# Fitting a helical minibinder to TomB

This site on TomB, the Hha toxicity modulator of Escherichia coli O157:H7, poses a problem of mixed chemistry. Its helices display hydrophobic side chains among acidic ones, and neighboring loops expose backbone groups. A binder has to cover the greasy patches without leaving polar atoms buried and unpaired.

Target sequence: MDEYSPKRHDIAQLKFLCETLYHDCLANLEESNHGWVNDPTSAINLQLNELIEHIATFALNYKIKYNEDNKLIEQIDEYLDDTFMLFSSYGINMQDLQKWRKSGNRLFRCFVNATKENPASLSC

Starting binder, 67 residues: MSREELKEKARELKKEMKDLRLAREKLREELVEGRGDPEEIKRIIRILFDERNKVSLMFGRVLKAIP

Predicted complex (target, then binder):
């Protein structure tokens, strides 16, 4: 019997938004070897900033609503910061790309644990 | 700061990030339309972007601090 959980639904939505950002960033990295995505005058930079803000808003609302899963919230924040740093300078910095990949991997492992059957995964 | 004060601070920082992004959007429209001095507009856009970065870091600190 499946149990309704609004928290589980909200985690799934957070995961979806973070996955969308990750895939949008990957697509733009493949197209942006010429530096256009990290240009603050570009439409793509503005669009990524808007998605980051949307995720940050949802994370804030989640924190307020449930006041749980602080490690997941910290990983989301770190991921958003690393995403933002990746696109905040001229050219793609390989160190920033590696940090971004690592924080993304950690975040998505947290989501796998948090959306599965193990309640202990709340700490991710 | 209390939980309510931290929640309000987080909301203020979120609004500031949005306002800084919208200001960049307006300035970008001027670049696209060829209005004003393009080098001055690009300089201002960089300043707004850098300020948005500082606000974003502060938002993350506040978010994590909410009890």
């Amino acid at each position: 019997m499946d149990e309704y959980s609004p928290k589980r639904h909200d985690i799934a939505q957070l995961k979806f938004l973070c996955e969308t950002l990750y895939h949008d960033c990957l697509a733009n990295l493949e197209e942006s070897n010429h530096g256009w995505v990290n240009d603050p005058t570009s439409a793509i930079n503005l669009q990524l900033n808007e998605l980051i803000e949307h995720i940050a808003t949802f994370a804030l609302n989640y924190k307020i609503k449930y006041n749980e899963d602080n490690k997941l919230i910290e990983q989301i924040d770190e991921y958003l910061d690393d995403t933002f740093m990746l696109f905040s300078s001229y050219g793609i910095n390989m160190q920033d790309l590696q940090k971004w990949r690592k924080s993304g991997n950690r975040l998505f492992r947290c989501f796998v644990n948090a959306t599965k059957e193990n309640p202990a995964s709340l700490s991710c | 700061m209390s939980r309510e004060e931290l929640k309000e601070k987080a909301r203020e920082l979120k609004k500031e990030m949005k306002d800084l992004r919208l200001a960049r959007e307006k300035l970008r429209e001027e670049l696209v339309e060829g209005r004003g001095d393009p080098e001055e507009i690009k300089r201002i856009i960089r300043i707004l972007f850098d300020e948005r970065n500082k606000v974003s870091l502060m938002f993350g600190r506040v978010l994590k601090a909410i009890p």

All structures and effects on binding described here come from calculations on predicted complexes, not from measurements. Each variant is compared with the reference, the best design up to that point.

## 1. Positions 59 and 64

Threonine in place of Phe59, together with arginine in place of Lys64, ranks far worse than the start. Originally, Phe59 lies against target Ala56 and Leu60, while Lys64 pairs with target Asp77. The variant cannot be placed reliably, and this comparison alone cannot apportion the blame.

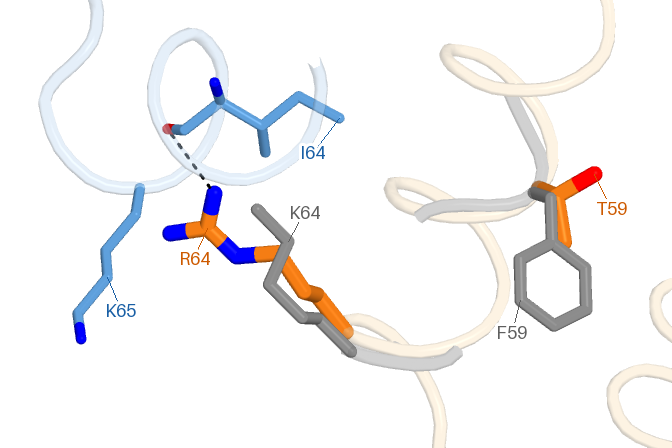
Thr59 and Arg64 near target Ile64 and Lys65, with the old binder overlaid on the new pose (old side chains gray, new orange, target residues blue). Here and below, any dashes link polar atoms that lie close in one sampled model; the description keeps to bonds found in a majority of the models.

## 2. Position 64

Arginine in place of Lys64, alone, scores about level with the start, which remains the reference. Either side chain forms a salt bridge with target Asp77. By inference, Thr59 is the likely cause of the previous loss, being too small and polar to cover a hydrophobic patch.

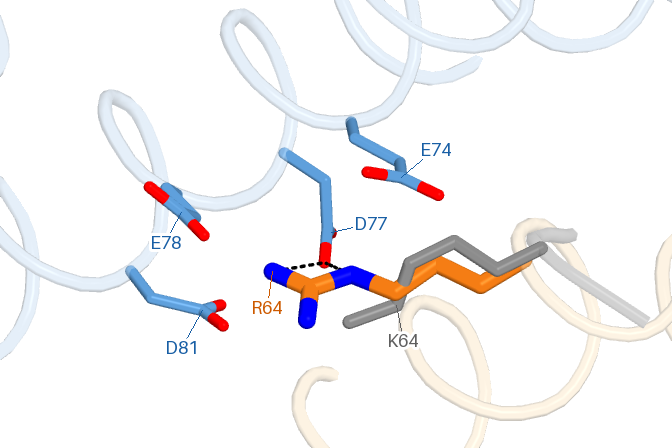
Arginine in place of Lys64, with target Glu74, Asp77, Glu78 and Asp81.

## 3. Positions 49 and 57

The calculation favors methionine in place of Phe49 combined with alanine in place of Leu57, and both are carried forward. Met49 keeps the ring's partners, target Pro40, Phe84 and Ser88, and its flexible chain may fit them more easily. Leu57 only grazes target Asp81; Ala57 makes no stable contact, but binder Ser56 now hydrogen-bonds to that aspartate. Either replacement could contribute.

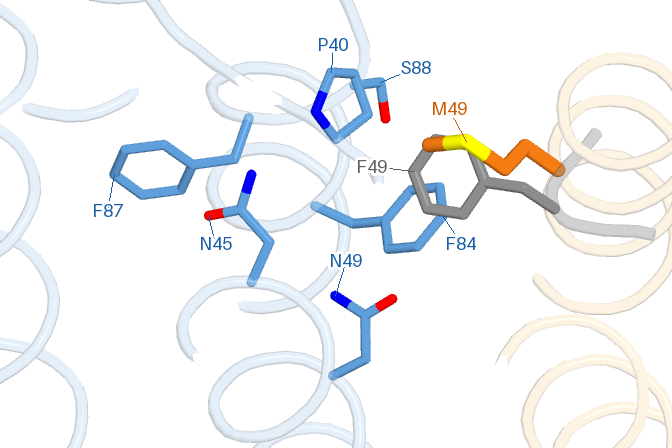
Methionine in place of Phe49, with target Pro40, Phe84 and Ser88.

## 4. Position 49

Threonine in place of Met49 scores far below the new reference. Methionine spans target Pro40, Phe84 and Ser88, a reach that short, branched threonine probably lacks. No dependable pose emerges to test that reading.

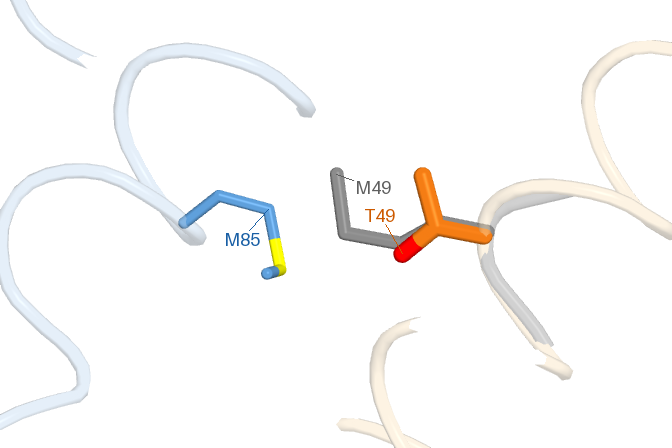
Threonine in place of Met49 near target Met85, with the old binder overlaid on the new pose.

## 5. Position 49

Phenylalanine in place of Met49 is strongly disfavored. The restored ring touches target Pro40 but misses Phe84 and Ser88, and binder Arg46 loses its hydrogen bond to the target Ser88 backbone. With Ala57 present, methionine itself matters, perhaps because a rigid ring adapts less well here.

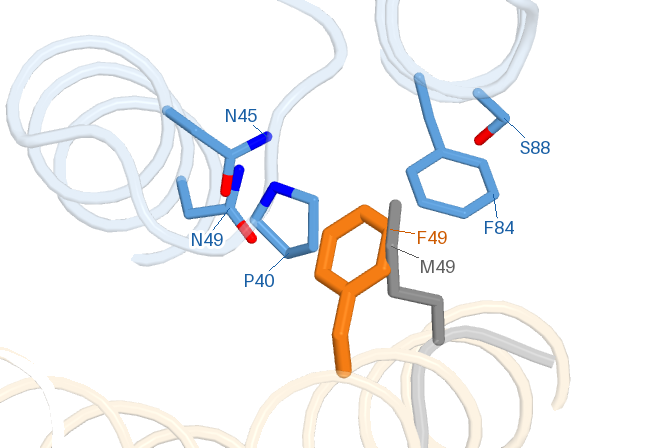
Phenylalanine in place of Met49, with target Pro40, Phe84 and Ser88.

## 6. Position 28

With aspartate in place of Arg28, the design ranks far worse. The arginine hydrogen-bonds to the backbone of target Thr41 and stretches along Ser42, Ala43 and Leu46. The variant's placement is uncertain, but a short carboxylate would supply neither that donor nor that packing surface.

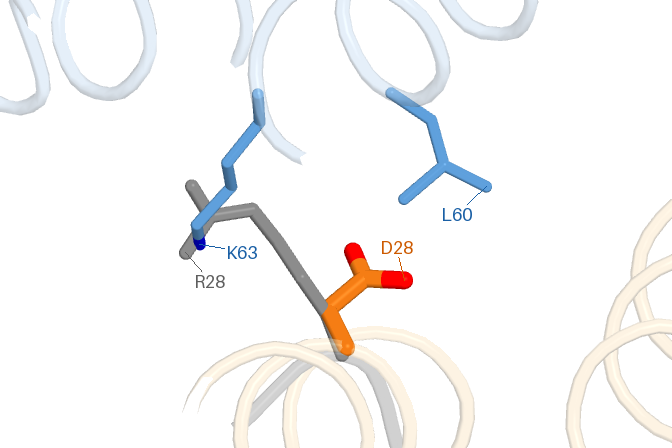
Aspartate in place of Arg28 near target Leu60 and Lys63, with the old binder overlaid on the new pose.

## 7. Position 56

Tyrosine in place of Ser56 scores far below the reference. Serine hydrogen-bonds to target Asp81, whereas the variant yields no trustworthy complex. Tyrosine also has a hydroxyl, but carries it on a ring that may be too bulky for this spot.

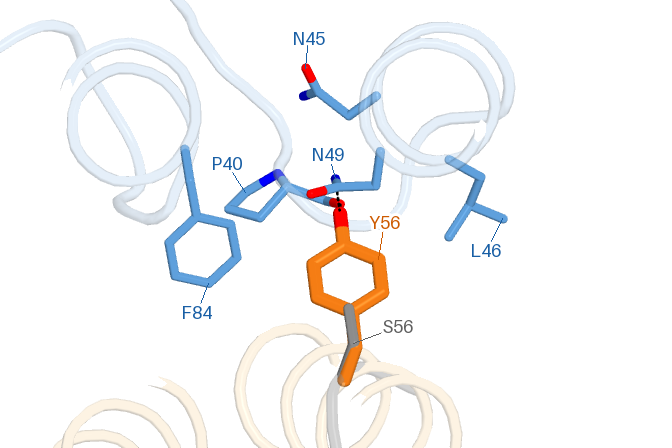
Tyrosine in place of Ser56 near target Pro40, Asn45, Leu46, Asn49 and Phe84, with the old binder overlaid on the new pose.

## 8. Position 28

The calculation strongly disfavors leucine in place of Arg28. No convincing arrangement replaces the arginine's hold on the target loop around Thr41. Since both an acidic and a hydrophobic replacement fare badly, this position probably needs length and hydrogen-bond donors together.

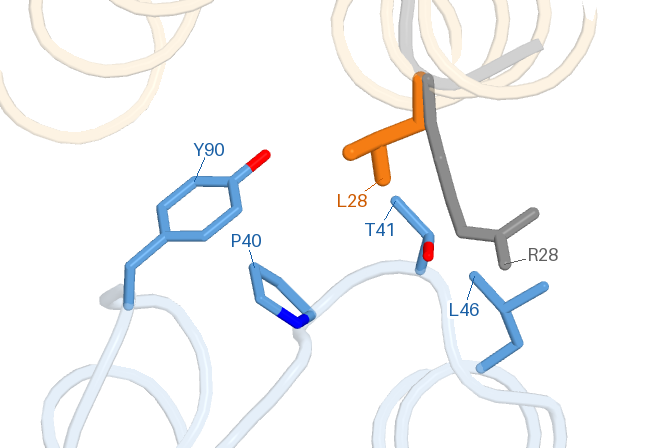
Leucine in place of Arg28 near target Pro40, Thr41, Leu46 and Tyr90, with the old binder overlaid on the new pose.

## 9. Position 24

Serine in place of Arg24 ranks far worse. Arginine hydrogen-bonds to target Asn49, while serine, apparently too short, finds no lasting partner. Binder Met49 and Phe59 also lose contact with target Ser88 and Ala56, respectively, suggesting an effect that spreads along the interface.

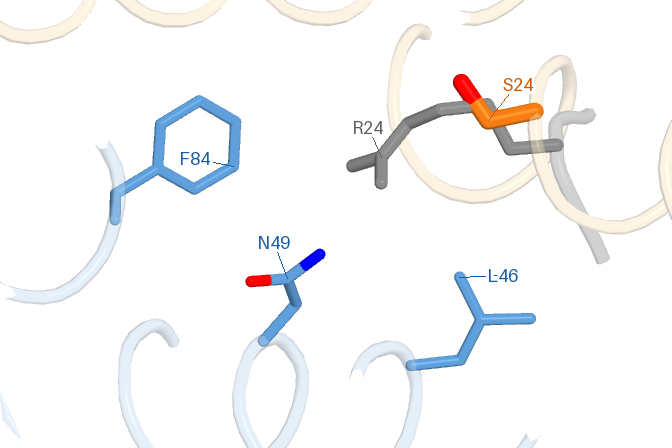
Serine in place of Arg24, with target Leu46, Asn49 and Phe84.

## 10. Position 64

Arginine in place of Lys64, now alongside Met49 and Ala57, scores above the reference and is kept. In this background the lysine touches target Glu74 but lacks its salt bridge to Asp77, which arginine restores. That may explain why the same replacement is neutral in variant 2, where the bridge already exists.

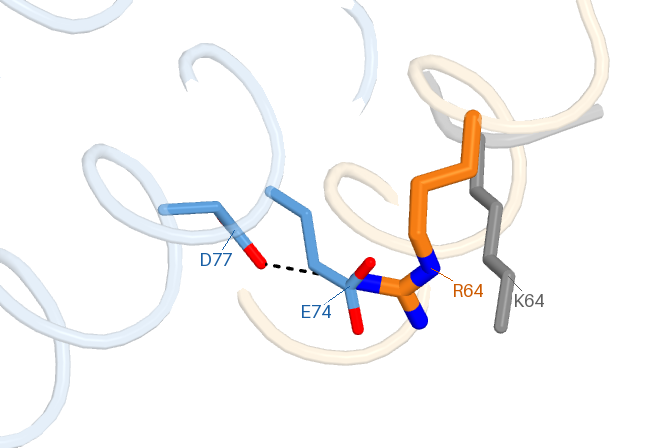
Arginine in place of Lys64, with target Glu74 and Asp77.

## 11. Positions 14 and 49

Leucine in place of Lys14, with phenylalanine in place of Met49, leaves the ranking essentially unchanged, so the reference stands. Leu14 keeps lysine's packing against target Ala56 and Thr57 without its hydrogen bonds. Phe49 meets target Pro40, Asn45 and Ser88 but not Phe84. The tie could conceal opposing effects.

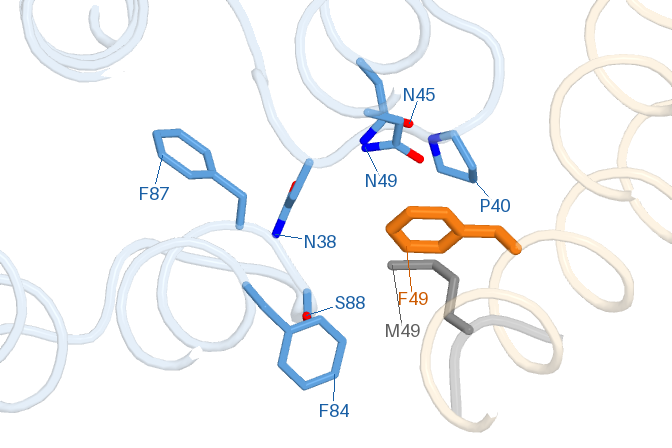
Phenylalanine in place of Met49, with target Pro40, Asn45, Phe84 and Ser88.

## 12. Position 63

Isoleucine in place of Leu63 is disfavored. It retains target Leu60, Lys63 and Ile73 and adds Ala59, so the local contacts do not explain the drop. Branching close to the backbone may suit the binder helix less well.

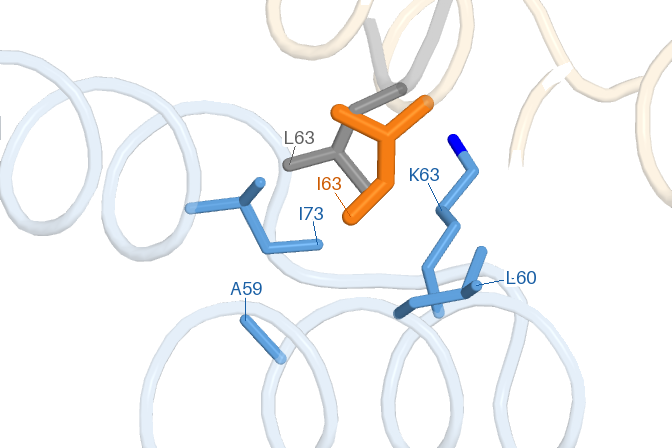
Isoleucine in place of Leu63, with target Ala59, Leu60, Lys63 and Ile73.

## 13. Positions 3 and 64

A variant with isoleucine in place of Arg3 and asparagine in place of Arg64 ranks far worse. In the reference, Arg3 hydrogen-bonds to the backbone of target Ile64, and Arg64 pairs with target Asp77. Isoleucine's side chain has no donor and asparagine has no charge, but the pose is unreliable and the two effects cannot be separated.

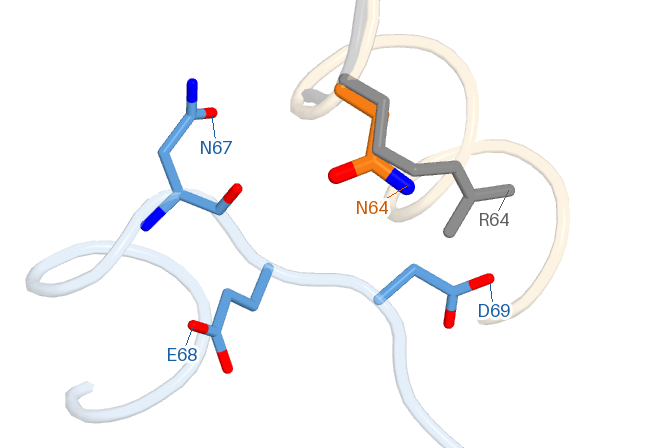
Asparagine in place of Arg64 near target Asn67, Glu68 and Asp69, with the old binder overlaid on the new pose.

## 14. Position 14

On its own, leucine in place of Lys14 ranks better and joins the reference. It gives up hydrogen bonds to target Thr57 and the Glu53 backbone, yet still rests on Ala56 and Thr57. Burying leucine there plausibly costs less than burying a charge. In variant 11, Phe49 appears to cancel this gain.

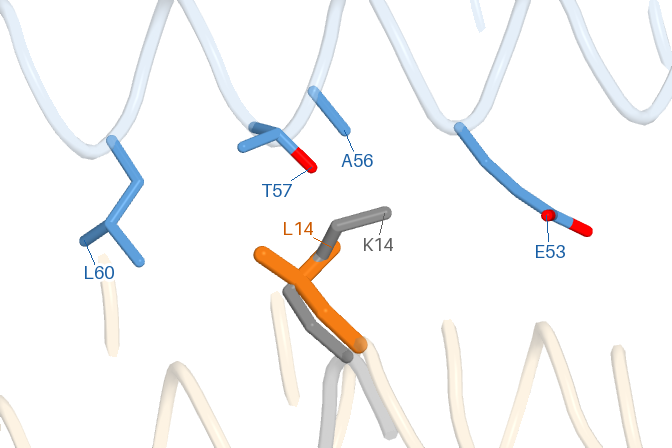
Leucine in place of Lys14, with target Glu53, Ala56, Thr57 and Leu60.

## 15. Positions 7 and 42

Isoleucine in place of Lys7, plus leucine in place of Lys42, scores slightly below the reference. Position 7 contacts target Ile64 either way, and position 42 stays peripheral, brushing target Tyr90 and now Thr41. The small decline may reflect packing lost elsewhere, including that between binder Met49 and target Phe84.

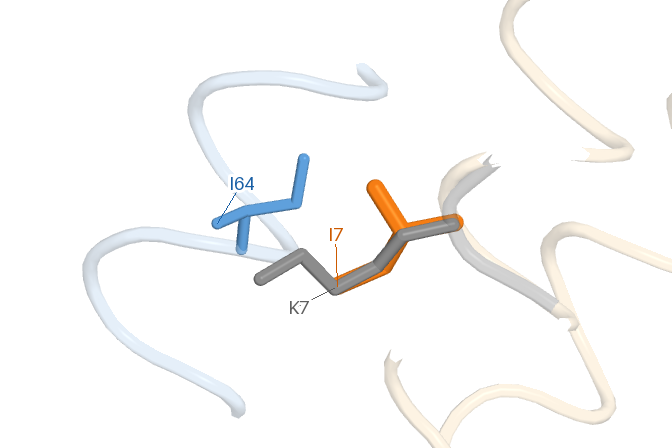
Isoleucine in place of Lys7, with target Ile64.

## 16. Positions 24 and 52

Asparagine in place of Arg24, with aspartate in place of Arg52, is strongly disfavored. Position 24 loses its hydrogen bonds to target Asn45 and Asn49. Asp52 still touches target Phe84 but brings negative charge toward an acidic surface. The binder shifts, and its Arg21 no longer lies against target Asn49, Glu50 and Glu53. Either replacement may be responsible.

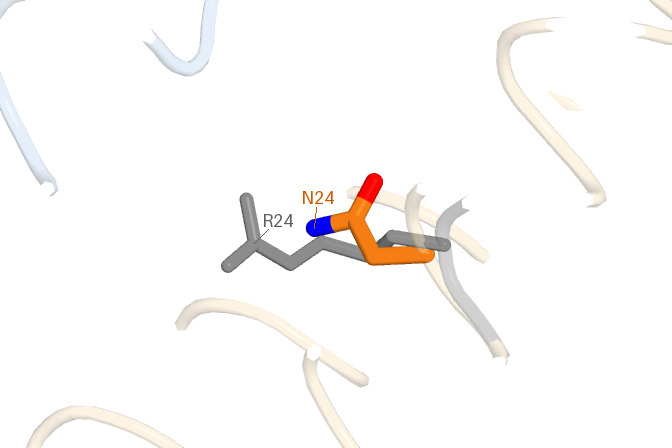
Asparagine in place of Arg24, with the old binder overlaid on the new pose and no target residue near enough to draw.

## What the predictions favor

The best design is variant 14, which carries Leu14, Met49, Ala57 and Arg64 and ranks far better than the start.

Final sequence: MSREELKEKARELLKEMKDLRLAREKLREELVEGRGDPEEIKRIIRILMDERNKVSAMFGRVLRAIP

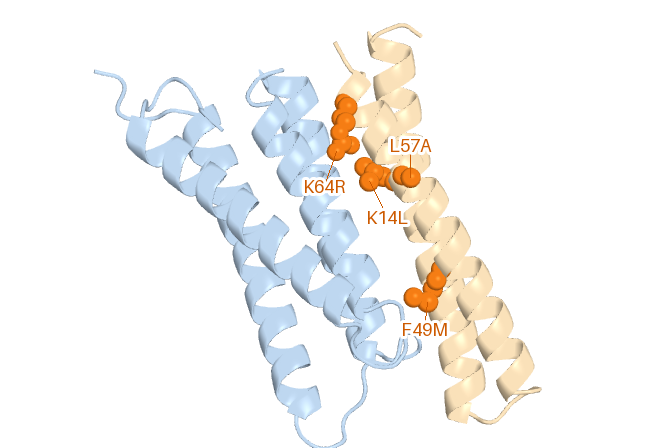
The final complex, with the target pale blue, the binder pale orange and side chains that differ from the start as orange spheres.

For TomB's polar groups, the predictions favor long donors: binder Arg24 at target Asn45 and Asn49, Arg28 at the target Thr41 backbone, and Arg64 at target Asp77 and Glu78. Binder Arg21 also pairs with target Glu53, though no variant tests it. A small hydroxyl side chain, Ser56, suits the approach to target Asp81.

The nonpolar contacts appear to depend on shape. The models favor leucine at binder position 14 against target Ala56 and Thr57, flexible methionine at 49 between target Pro40 and Phe84, and leucine over isoleucine at 63. Phenylalanine at 59 probably provides needed cover for target Ala56 and Leu60.

The calculations argue against shortening binder Arg24 or Arg28, putting a bulky ring at 49 or 56, and using threonine at 49 or, probably, 59. A replacement that looks neutral can deserve another look, since its predicted value depends on the rest of the binder.